Side-chain swaps in a nanobody modelled against the toxin RelE

The target was the addiction module toxin RelE from an unclassified Acidobacteriota bacterium, possibly one domain of it: MIIITEERLIEYTKQHPDAASSLLRWGALVRAAKWRNVADTRRTFSHADPVGQCTIFNIKGNDYRLITGIDYGLQTVSLKHFLTHSEYNRGGWKKNC

The starting binder was a nanobody of 117 residues, numbered here sequentially along the chain: QVQLQESGGGLVEAGGSLRLSCLGSGLNVTFPRRGWFRQAPGKEREFVASIALDGISTNYADSVKGRFTISRDNAKNTVYLQMSSLKPEDTAVYYCAGVSRRYGVVWGQGTQVTVSS

A model of the two together, with the target as the first chain:
């Protein structure tokens, strides 16, 4: 899969340095993956959560949520938001899904 | 500045063929994946086909499998969509896309394809 964008992924690691190793590990698995559908995504990340047009990943256990858009045809994973657990529970991210 | 320009659209009779081209221009941008989407009036834009940089790894929507072929010429920075056995349901504006690791998805302006019965 192609991450859109790698620069934005690095920016997230700077915003939350405690999540940096988890984010980079997530990125490595995504770059190596060729997901055809959500079932393939869940084989790589069993707790991946499809919500509308978004797919949510857990980063650093339950501490963070990575909000993405996945285009299986183009093989892209677009980074939309990187949220703490409390920011995620406020639900403001759903309007972009 | 990266730009994509579609060409080859037009009016064609059902059962006919068309070849769409998408020329890329711009600085130092390699598109690891290129693709085609289409949008019919009153419908959402839908995926048609994509091709990786190697020119071999392809994806197709089920509705076009066996009728459409995507290809690319990396020396010309061009992607093609060979459309055959065209149906009235294929009538849409066709958009090409380039996936950039740095800039995200780059879209063309679109070219109209109209298939008459």

The site comprised the target's strand residues Ile2, Ile3, Ile4, Asp71, Gln75 and Thr76 and its loop residues Thr5, Arg36, Tyr72, Gly73 and Leu74. All structures and binding outcomes described here were computed, and none was tested by experiment.

At the start, the target's Leu74 lay against the binder's Arg33 (CDR1), Phe37 (framework), Val99 and Val105 (both CDR3). Arg33 also reached the target's Gln75, Val99 met its Ile2 and Thr76, and the binder's Pro32 rested on Ile2. The target's Gly73 sat against the binder's framework Phe47 and formed backbone hydrogen bonds with Ser50 and Asn59 of CDR2. Each design made two swaps in the running best, initially this starting nanobody.

In the first design, leucine in place of Gly35 in CDR1, with glutamine in place of Arg101 in CDR3, was predicted to be strongly unfavorable for binding. Gly35 had grazed the target's Leu74, and Arg101 had brushed its Ile2, Ile3, Thr5 and Glu6. The variant could not be placed reliably on the target. Crowding near Leu74 or loss of a positive charge near Glu6 might have been responsible.

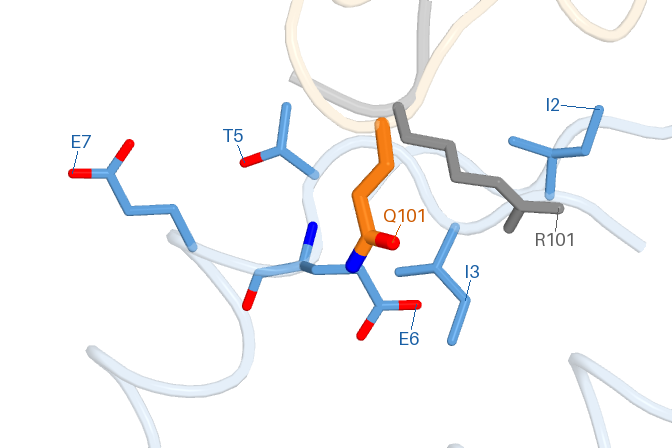
Glutamine in place of Arg101, overlaid on the earlier pose near target Ile2, Ile3, Thr5, Glu6 and Glu7, with the old side chain gray, the new one orange and the target blue. Each close-up shows one of several predicted models, with close polar atoms joined by dashes; the discussion ignores those that don't recur across predictions.

Tyrosine in place of Gly35, with leucine in place of Ser50, seemed to hurt predicted binding badly. No dependable complex emerged. Leucine has no hydroxyl to continue the serine's hydrogen bond to the target's Gly73, and tyrosine put a large ring where glycine had needed almost no room.

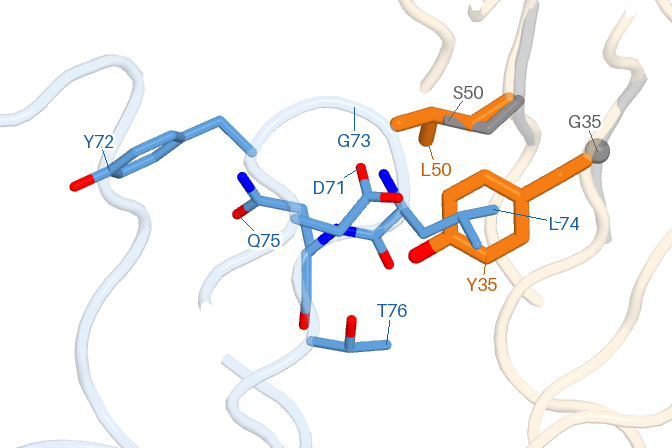
Tyrosine at 35 and leucine at 50, overlaid on the earlier pose beside target Asp71 through Thr76.

With glutamate in place of Arg33 and leucine in place of Val99, modelled binding was much worse. Both original residues had lain against the target's Leu74, and the new arrangement was too uncertain to interpret. One swap shortened a side chain and reversed its charge, while the other enlarged a central hydrophobic residue, so either could have disturbed the fit.

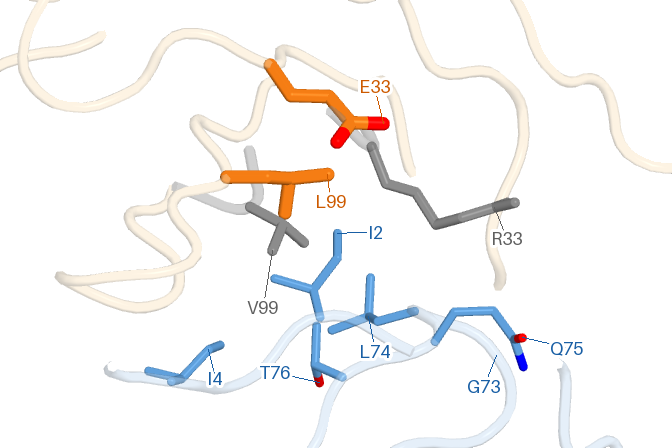
Glutamate at 33 and leucine at 99, with target Ile2, Ile4 and Gly73 through Thr76.

The predicted outcome for prolines in place of both Gly35 and Ser50, relative to the running best, was a large loss. The binder had no well-defined position on the target. Proline restricts the backbone and cannot donate a hydrogen bond, which probably suited neither the spot beside the target's Leu74 nor the link to its Gly73.

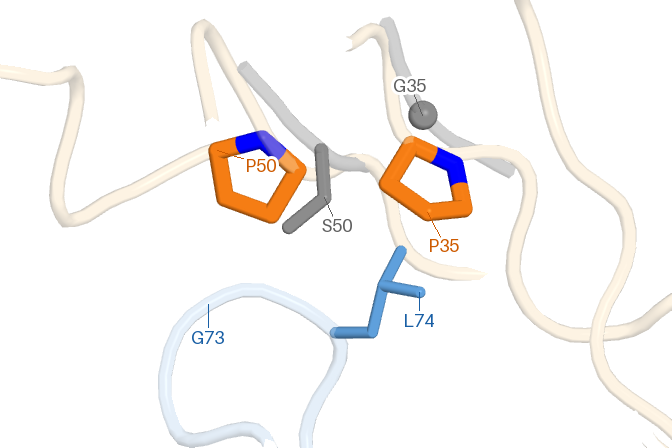
Prolines at 35 and 50, overlaid on the earlier pose near target Gly73 and Leu74.

Lysine in place of Arg101, with threonine in place of Val105, was computed to be unfavorable for binding. Lysine kept the charge but brushed only the target's Ile2 and Thr5. Threonine merely skimmed Ile4 and Leu74, whereas valine had sat firmly against Leu74, and the binder's Pro32 lost its hold on Ile2. Threonine resembles valine with a hydroxyl replacing one methyl group, plausibly a poorer partner for a hydrophobic patch.

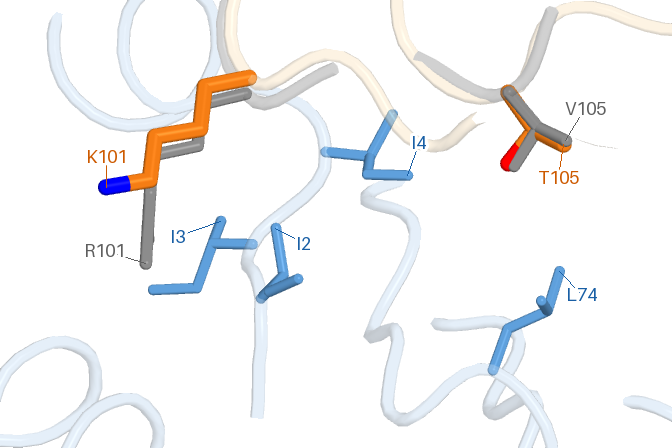
Lysine at 101 and threonine at 105, with target Ile2, Ile3, Ile4 and Leu74.

Aspartate in place of Asn59, with leucine in place of Gly104 in CDR3, appeared to weaken modelled binding greatly. No trustworthy pose was obtained. Aspartate lacks the amide with which asparagine could donate a hydrogen bond to the target's Gly73. Leucine added bulk where glycine had just touched the target's Ile4 and Thr5, and may also have stiffened the loop.

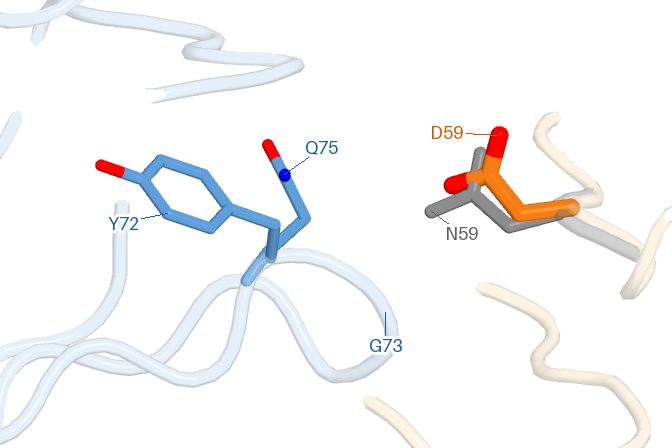
Aspartate in place of Asn59, overlaid on the earlier pose near target Tyr72, Gly73 and Gln75.

With tryptophan in place of Ser50 and isoleucine in place of Val105, predicted binding was worse. Tryptophan kept a hydrogen bond to the target's Gly73 backbone and leaned on Leu74, while isoleucine met both Ile4 and Leu74. The binder's Arg33 gave up its packing against the target's Leu74 and Gln75, instead bonding to their backbone and contacting Ile2. That rearrangement may have cost more than the new contacts supplied.

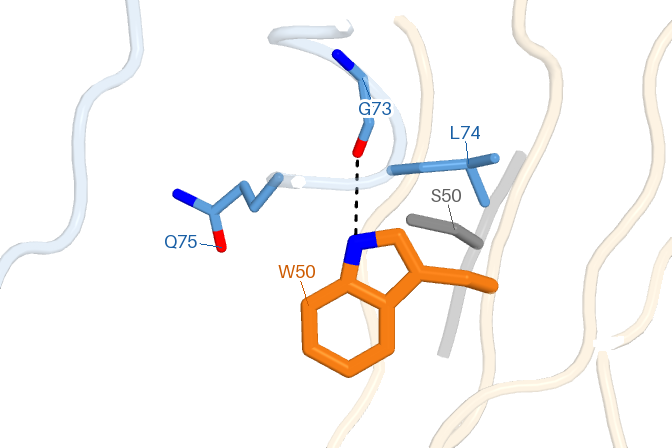
Tryptophan in place of Ser50, with target Gly73, Leu74 and Gln75.

For lysine in place of Gly35 and serine in place of Asn59, the computed outcome against the running best was a large loss. The docking was again uncertain. Lysine would bring a long, charged chain next to the target's hydrophobic Leu74, and serine may have been too short to reach Gly73. Every side chain tried at 35 had now accompanied a collapse of the pose, suggesting little spare room.

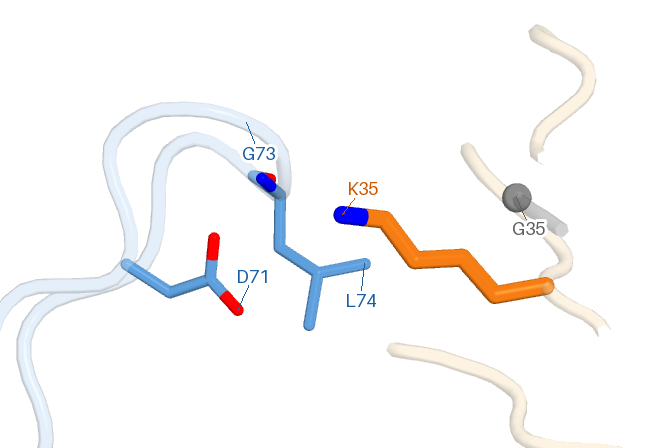
Lysine in place of Gly35, with target Asp71, Gly73 and Leu74.

Leucines in place of Asn59 and of Tyr103 in CDR3 were predicted to be favorable for binding. Leu59 gave up the hydrogen bond to the target's Gly73 and settled against its Arg36 and Gln75, whose side chains both offer nonpolar carbon stretches. The binder's Ala97 also came into contact with the target's Leu74. Position 103 had no steady contact before or after, making 59 the likelier contributor, although this was not tested alone. Both swaps entered the running best.

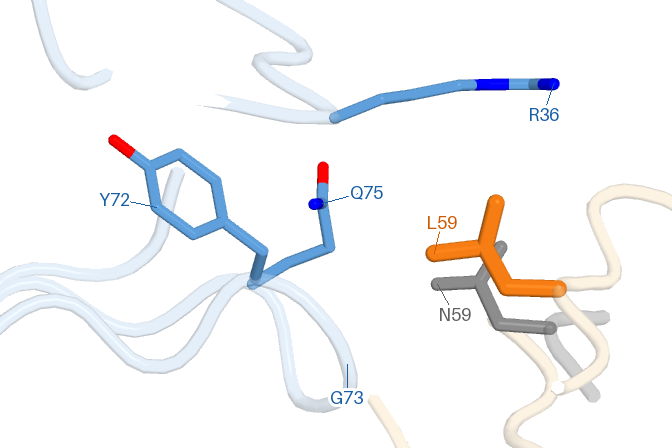
Leucine in place of Asn59, with target Arg36, Tyr72, Gly73 and Gln75.

Lysine in place of Arg33, with alanine in place of Ser50, seemed to hurt predicted binding severely. The model found no reliable arrangement. Both swaps were chemically modest, but alanine removed the hydroxyl facing the target's Gly73, and lysine lacked the broad, flat tip of the arginine that had lain along Leu74 and Gln75. Keeping the positive charge did not rescue this pair.

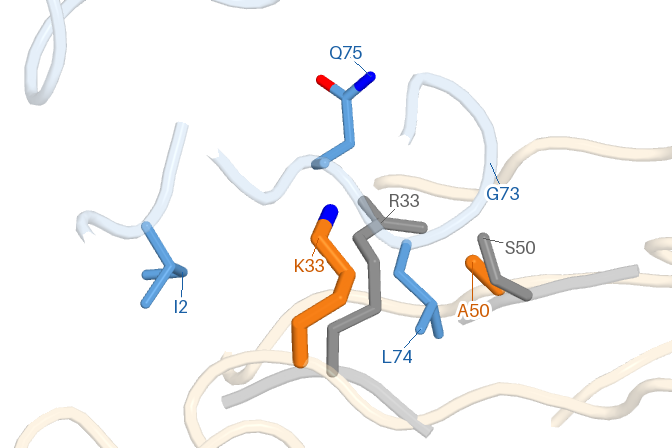
Lysine at 33 and alanine at 50, with target Ile2, Gly73, Leu74 and Gln75.

With glutamine in place of Ser50 and tyrosine in place of Arg102 in CDR3, computed binding was worse. Tyrosine grazed the target's Thr5, as arginine had. Glutamine kept the bond to the target's Gly73 and added one to Gln75, but the binder's Arg33 again took up backbone bonds to Leu74 and Gln75 and a contact with Ile2. Arg33 and Leu59 lost their packing against the target's Gln75, and Ala97 left Leu74. As with tryptophan, a larger residue at 50 appeared to disturb its neighbors.

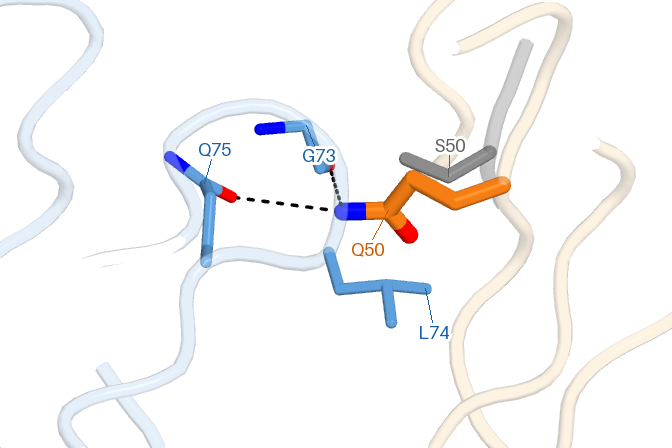
Glutamine in place of Ser50, with target Gly73, Leu74 and Gln75.

The modelled outcome for leucine in place of Val99 and valine in place of Arg101, compared with the running best, was a large loss. No convincing complex formed. Arg101 had only brushed the target's Ile2 and Thr5, whereas Val99 had bridged Ile2, Leu74 and Thr76. Leucine at 99 had now fared badly with different partner swaps, suggesting that this space suited valine's compact shape.

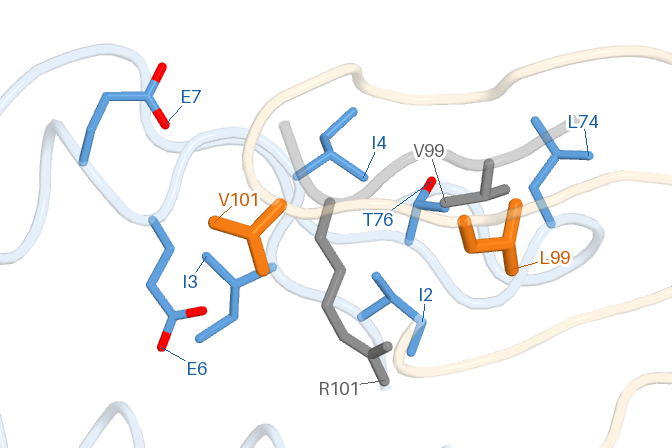
Leucine at 99 and valine at 101, with target Ile2, Ile3, Ile4, Glu6, Glu7, Leu74 and Thr76.

Valine in place of Pro32, with isoleucine in place of Val105, was predicted to be favorable for binding. Valine kept the contact with the target's Ile2, and isoleucine, one carbon larger than its predecessor, reached Thr76 as well as Leu74. Both kept these contacts hydrophobic and may have filled the space better, though their shares could not be separated. The pair was carried into the running best, and the result hinted that tryptophan had been the liability in the earlier design containing Ile105.

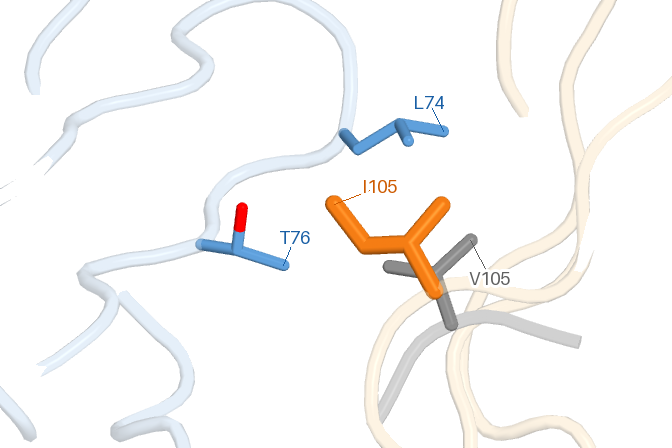
Isoleucine in place of Val105, with target Leu74 and Thr76.

Threonine in place of Ser57 in CDR2, with asparagine in place of Ser100 in CDR3, seemed to help predicted binding. Position 57 had no steady target contact in either form, and position 100 only grazed the target's Ile4 before and after. The contacts did not explain the gain. Both swaps were kept in the running best.

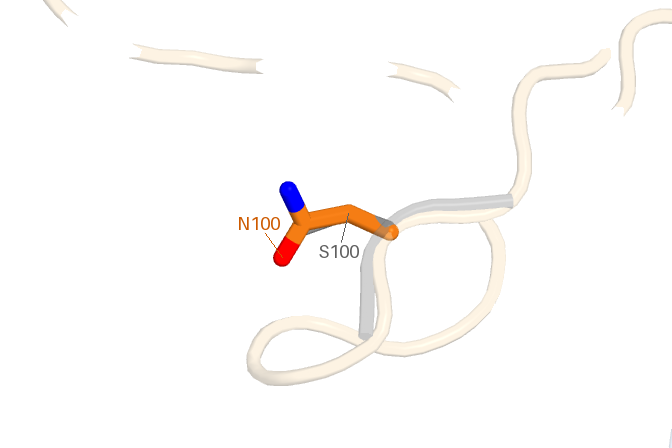
Asparagine in place of Ser100, with no target residue close enough to be drawn.

With serine in place of Arg33 and histidine in place of Ser50, modelled binding was much worse. The binder's placement became unreliable. Serine was probably too short to cover the target's Leu74 and Gln75 as arginine had, and histidine, though able to form hydrogen bonds, brought a rigid ring to the spot facing Gly73.

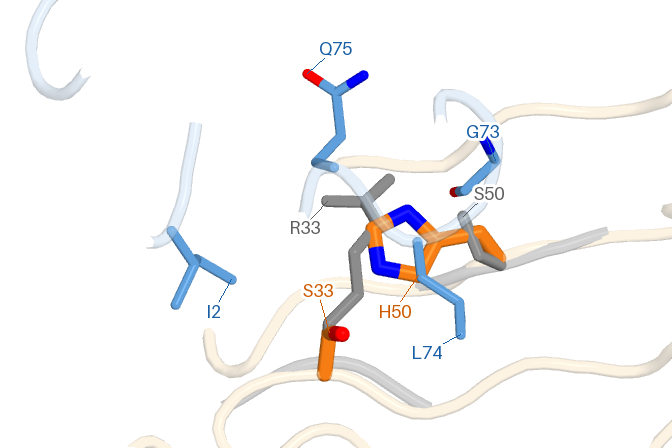
Serine at 33 and histidine at 50, overlaid on the earlier pose near target Ile2, Gly73, Leu74 and Gln75.

For serine in place of Arg102 and tyrosine in place of Gly104, the predicted outcome relative to the running best was a large loss. The light touches of these positions on the target's Thr5 and Ile4, respectively, disappeared. The binder's Ile105 gained a contact with the target's Ile4, but Val32 lost Ile2 and Leu59 lost Arg36. Changes so far apart suggested a shift of the whole binder, perhaps because CDR3 needed glycine's flexibility.

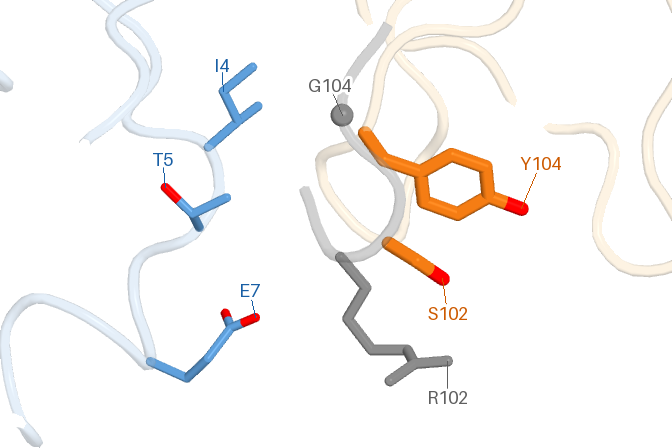
Serine at 102 and tyrosine at 104, with target Ile4, Thr5 and Glu7.

Glutamate in place of Leu59, with proline in place of Ile105, was computed to be strongly unfavorable for binding. Glutamate formed a salt bridge with the target's Arg36, replacing leucine's packing against Arg36 and Gln75, and proline still met Leu74. The binder's Phe37 and Trp107 gained contacts with the target's Gly73 and Leu74, respectively, while Val32 lost Ile2. The salt bridge apparently could not offset the lost packing or a proline-induced change in CDR3.

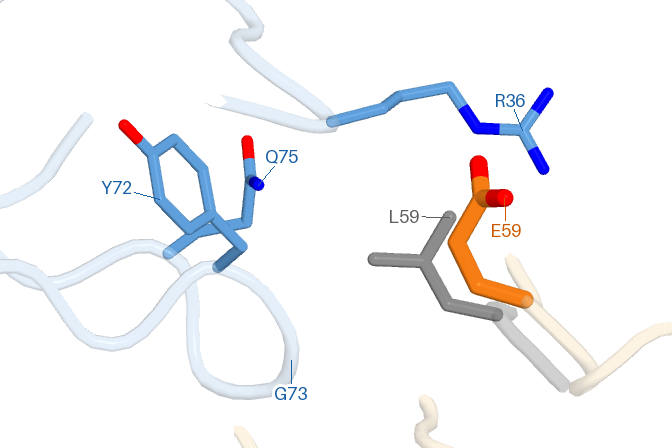
Glutamate in place of Leu59, with target Arg36, Tyr72, Gly73 and Gln75.

Phenylalanine in place of Ser50, with glycine in place of Leu59, appeared to weaken predicted binding greatly. Phenylalanine lost the hydrogen bond and only skimmed the target's Gly73 and Leu74, while glycine made no steady contact. The binder's Arg33 traded packing against the target's Leu74 for a backbone bond, Ala97 left Leu74, and Val32 left Ile2. Removing both CDR2 anchors probably loosened the rest of the interface.

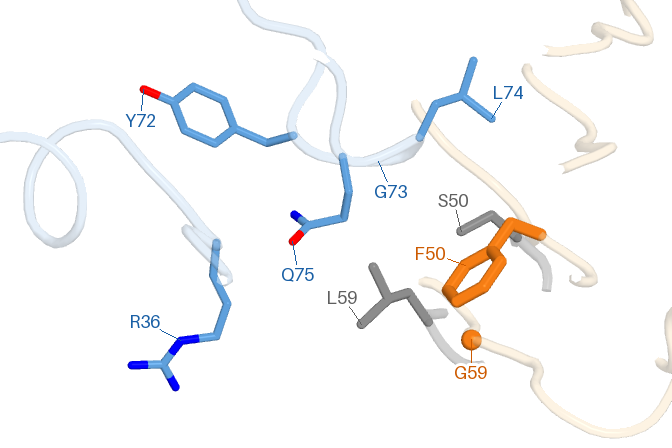
Phenylalanine at 50 and glycine at 59, with target Arg36 and Tyr72 through Gln75.

With phenylalanine in place of Ser50 and histidine in place of Leu59, computed binding was much worse. No dependable pose resulted. The phenyl ring again offered no hydrogen bond to the target's Gly73, and the more polar histidine was probably a poor substitute for leucine against Arg36 and Gln75.

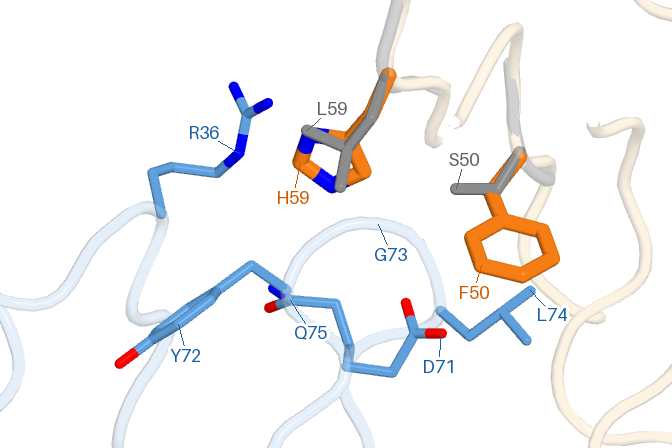
Phenylalanine at 50 and histidine at 59, overlaid on the earlier pose near target Arg36 and Asp71 through Gln75.

The best design overall carried Val32, Thr57, Leu59, Asn100, Leu103 and Ile105, and was predicted to bind far better than the start, with a confidently modelled interface. Its sequence was: QVQLQESGGGLVEAGGSLRLSCLGSGLNVTFVRRGWFRQAPGKEREFVASIALDGITTLYADSVKGRFTISRDNAKNTVYLQMSSLKPEDTAVYYCAGVNRRLGIVWGQGTQVTVSS

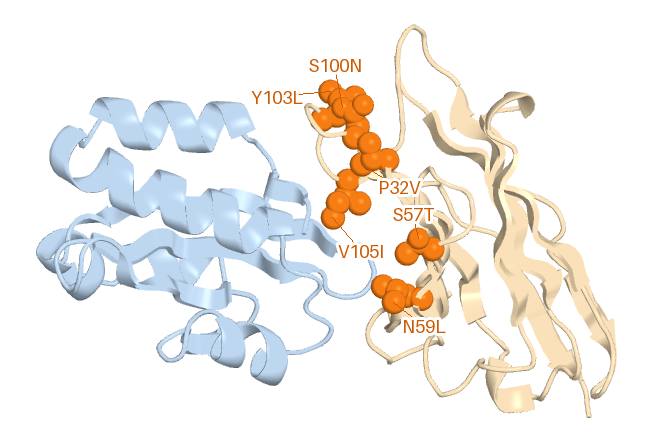
The whole final complex, with the target pale blue, the binder pale orange and the side chains that differ from the start as orange spheres.

Overall, the predictions favored a close, largely hydrophobic fit around the target's Leu74, supplied by the binder's Phe37, Ala97, Val99 and Ile105 and by the long side chain of Arg33, which also covered Gln75. They favored compact, branched residues at 32 and 99 against the target's Ile2, with Val99 also meeting Thr76, a contact that Ile105 did not retain in the final model. At the target's Gly73 they favored Phe47 alongside a small hydrogen-bonding serine at 50, and against its Arg36 and Gln75 they favored leucine at 59.

The predictions disfavored replacing Gly35, Gly104, Arg33 or Ser50, enlarging Val99 to leucine, and putting threonine or proline at 105. Designs that replaced Arg101 or Arg102 also lost ground despite those residues' slight contacts. Because every swap came paired with another, these preferences remained inferences. Added hydrogen bonds or a salt bridge did not improve predicted binding when existing packing was lost along the way.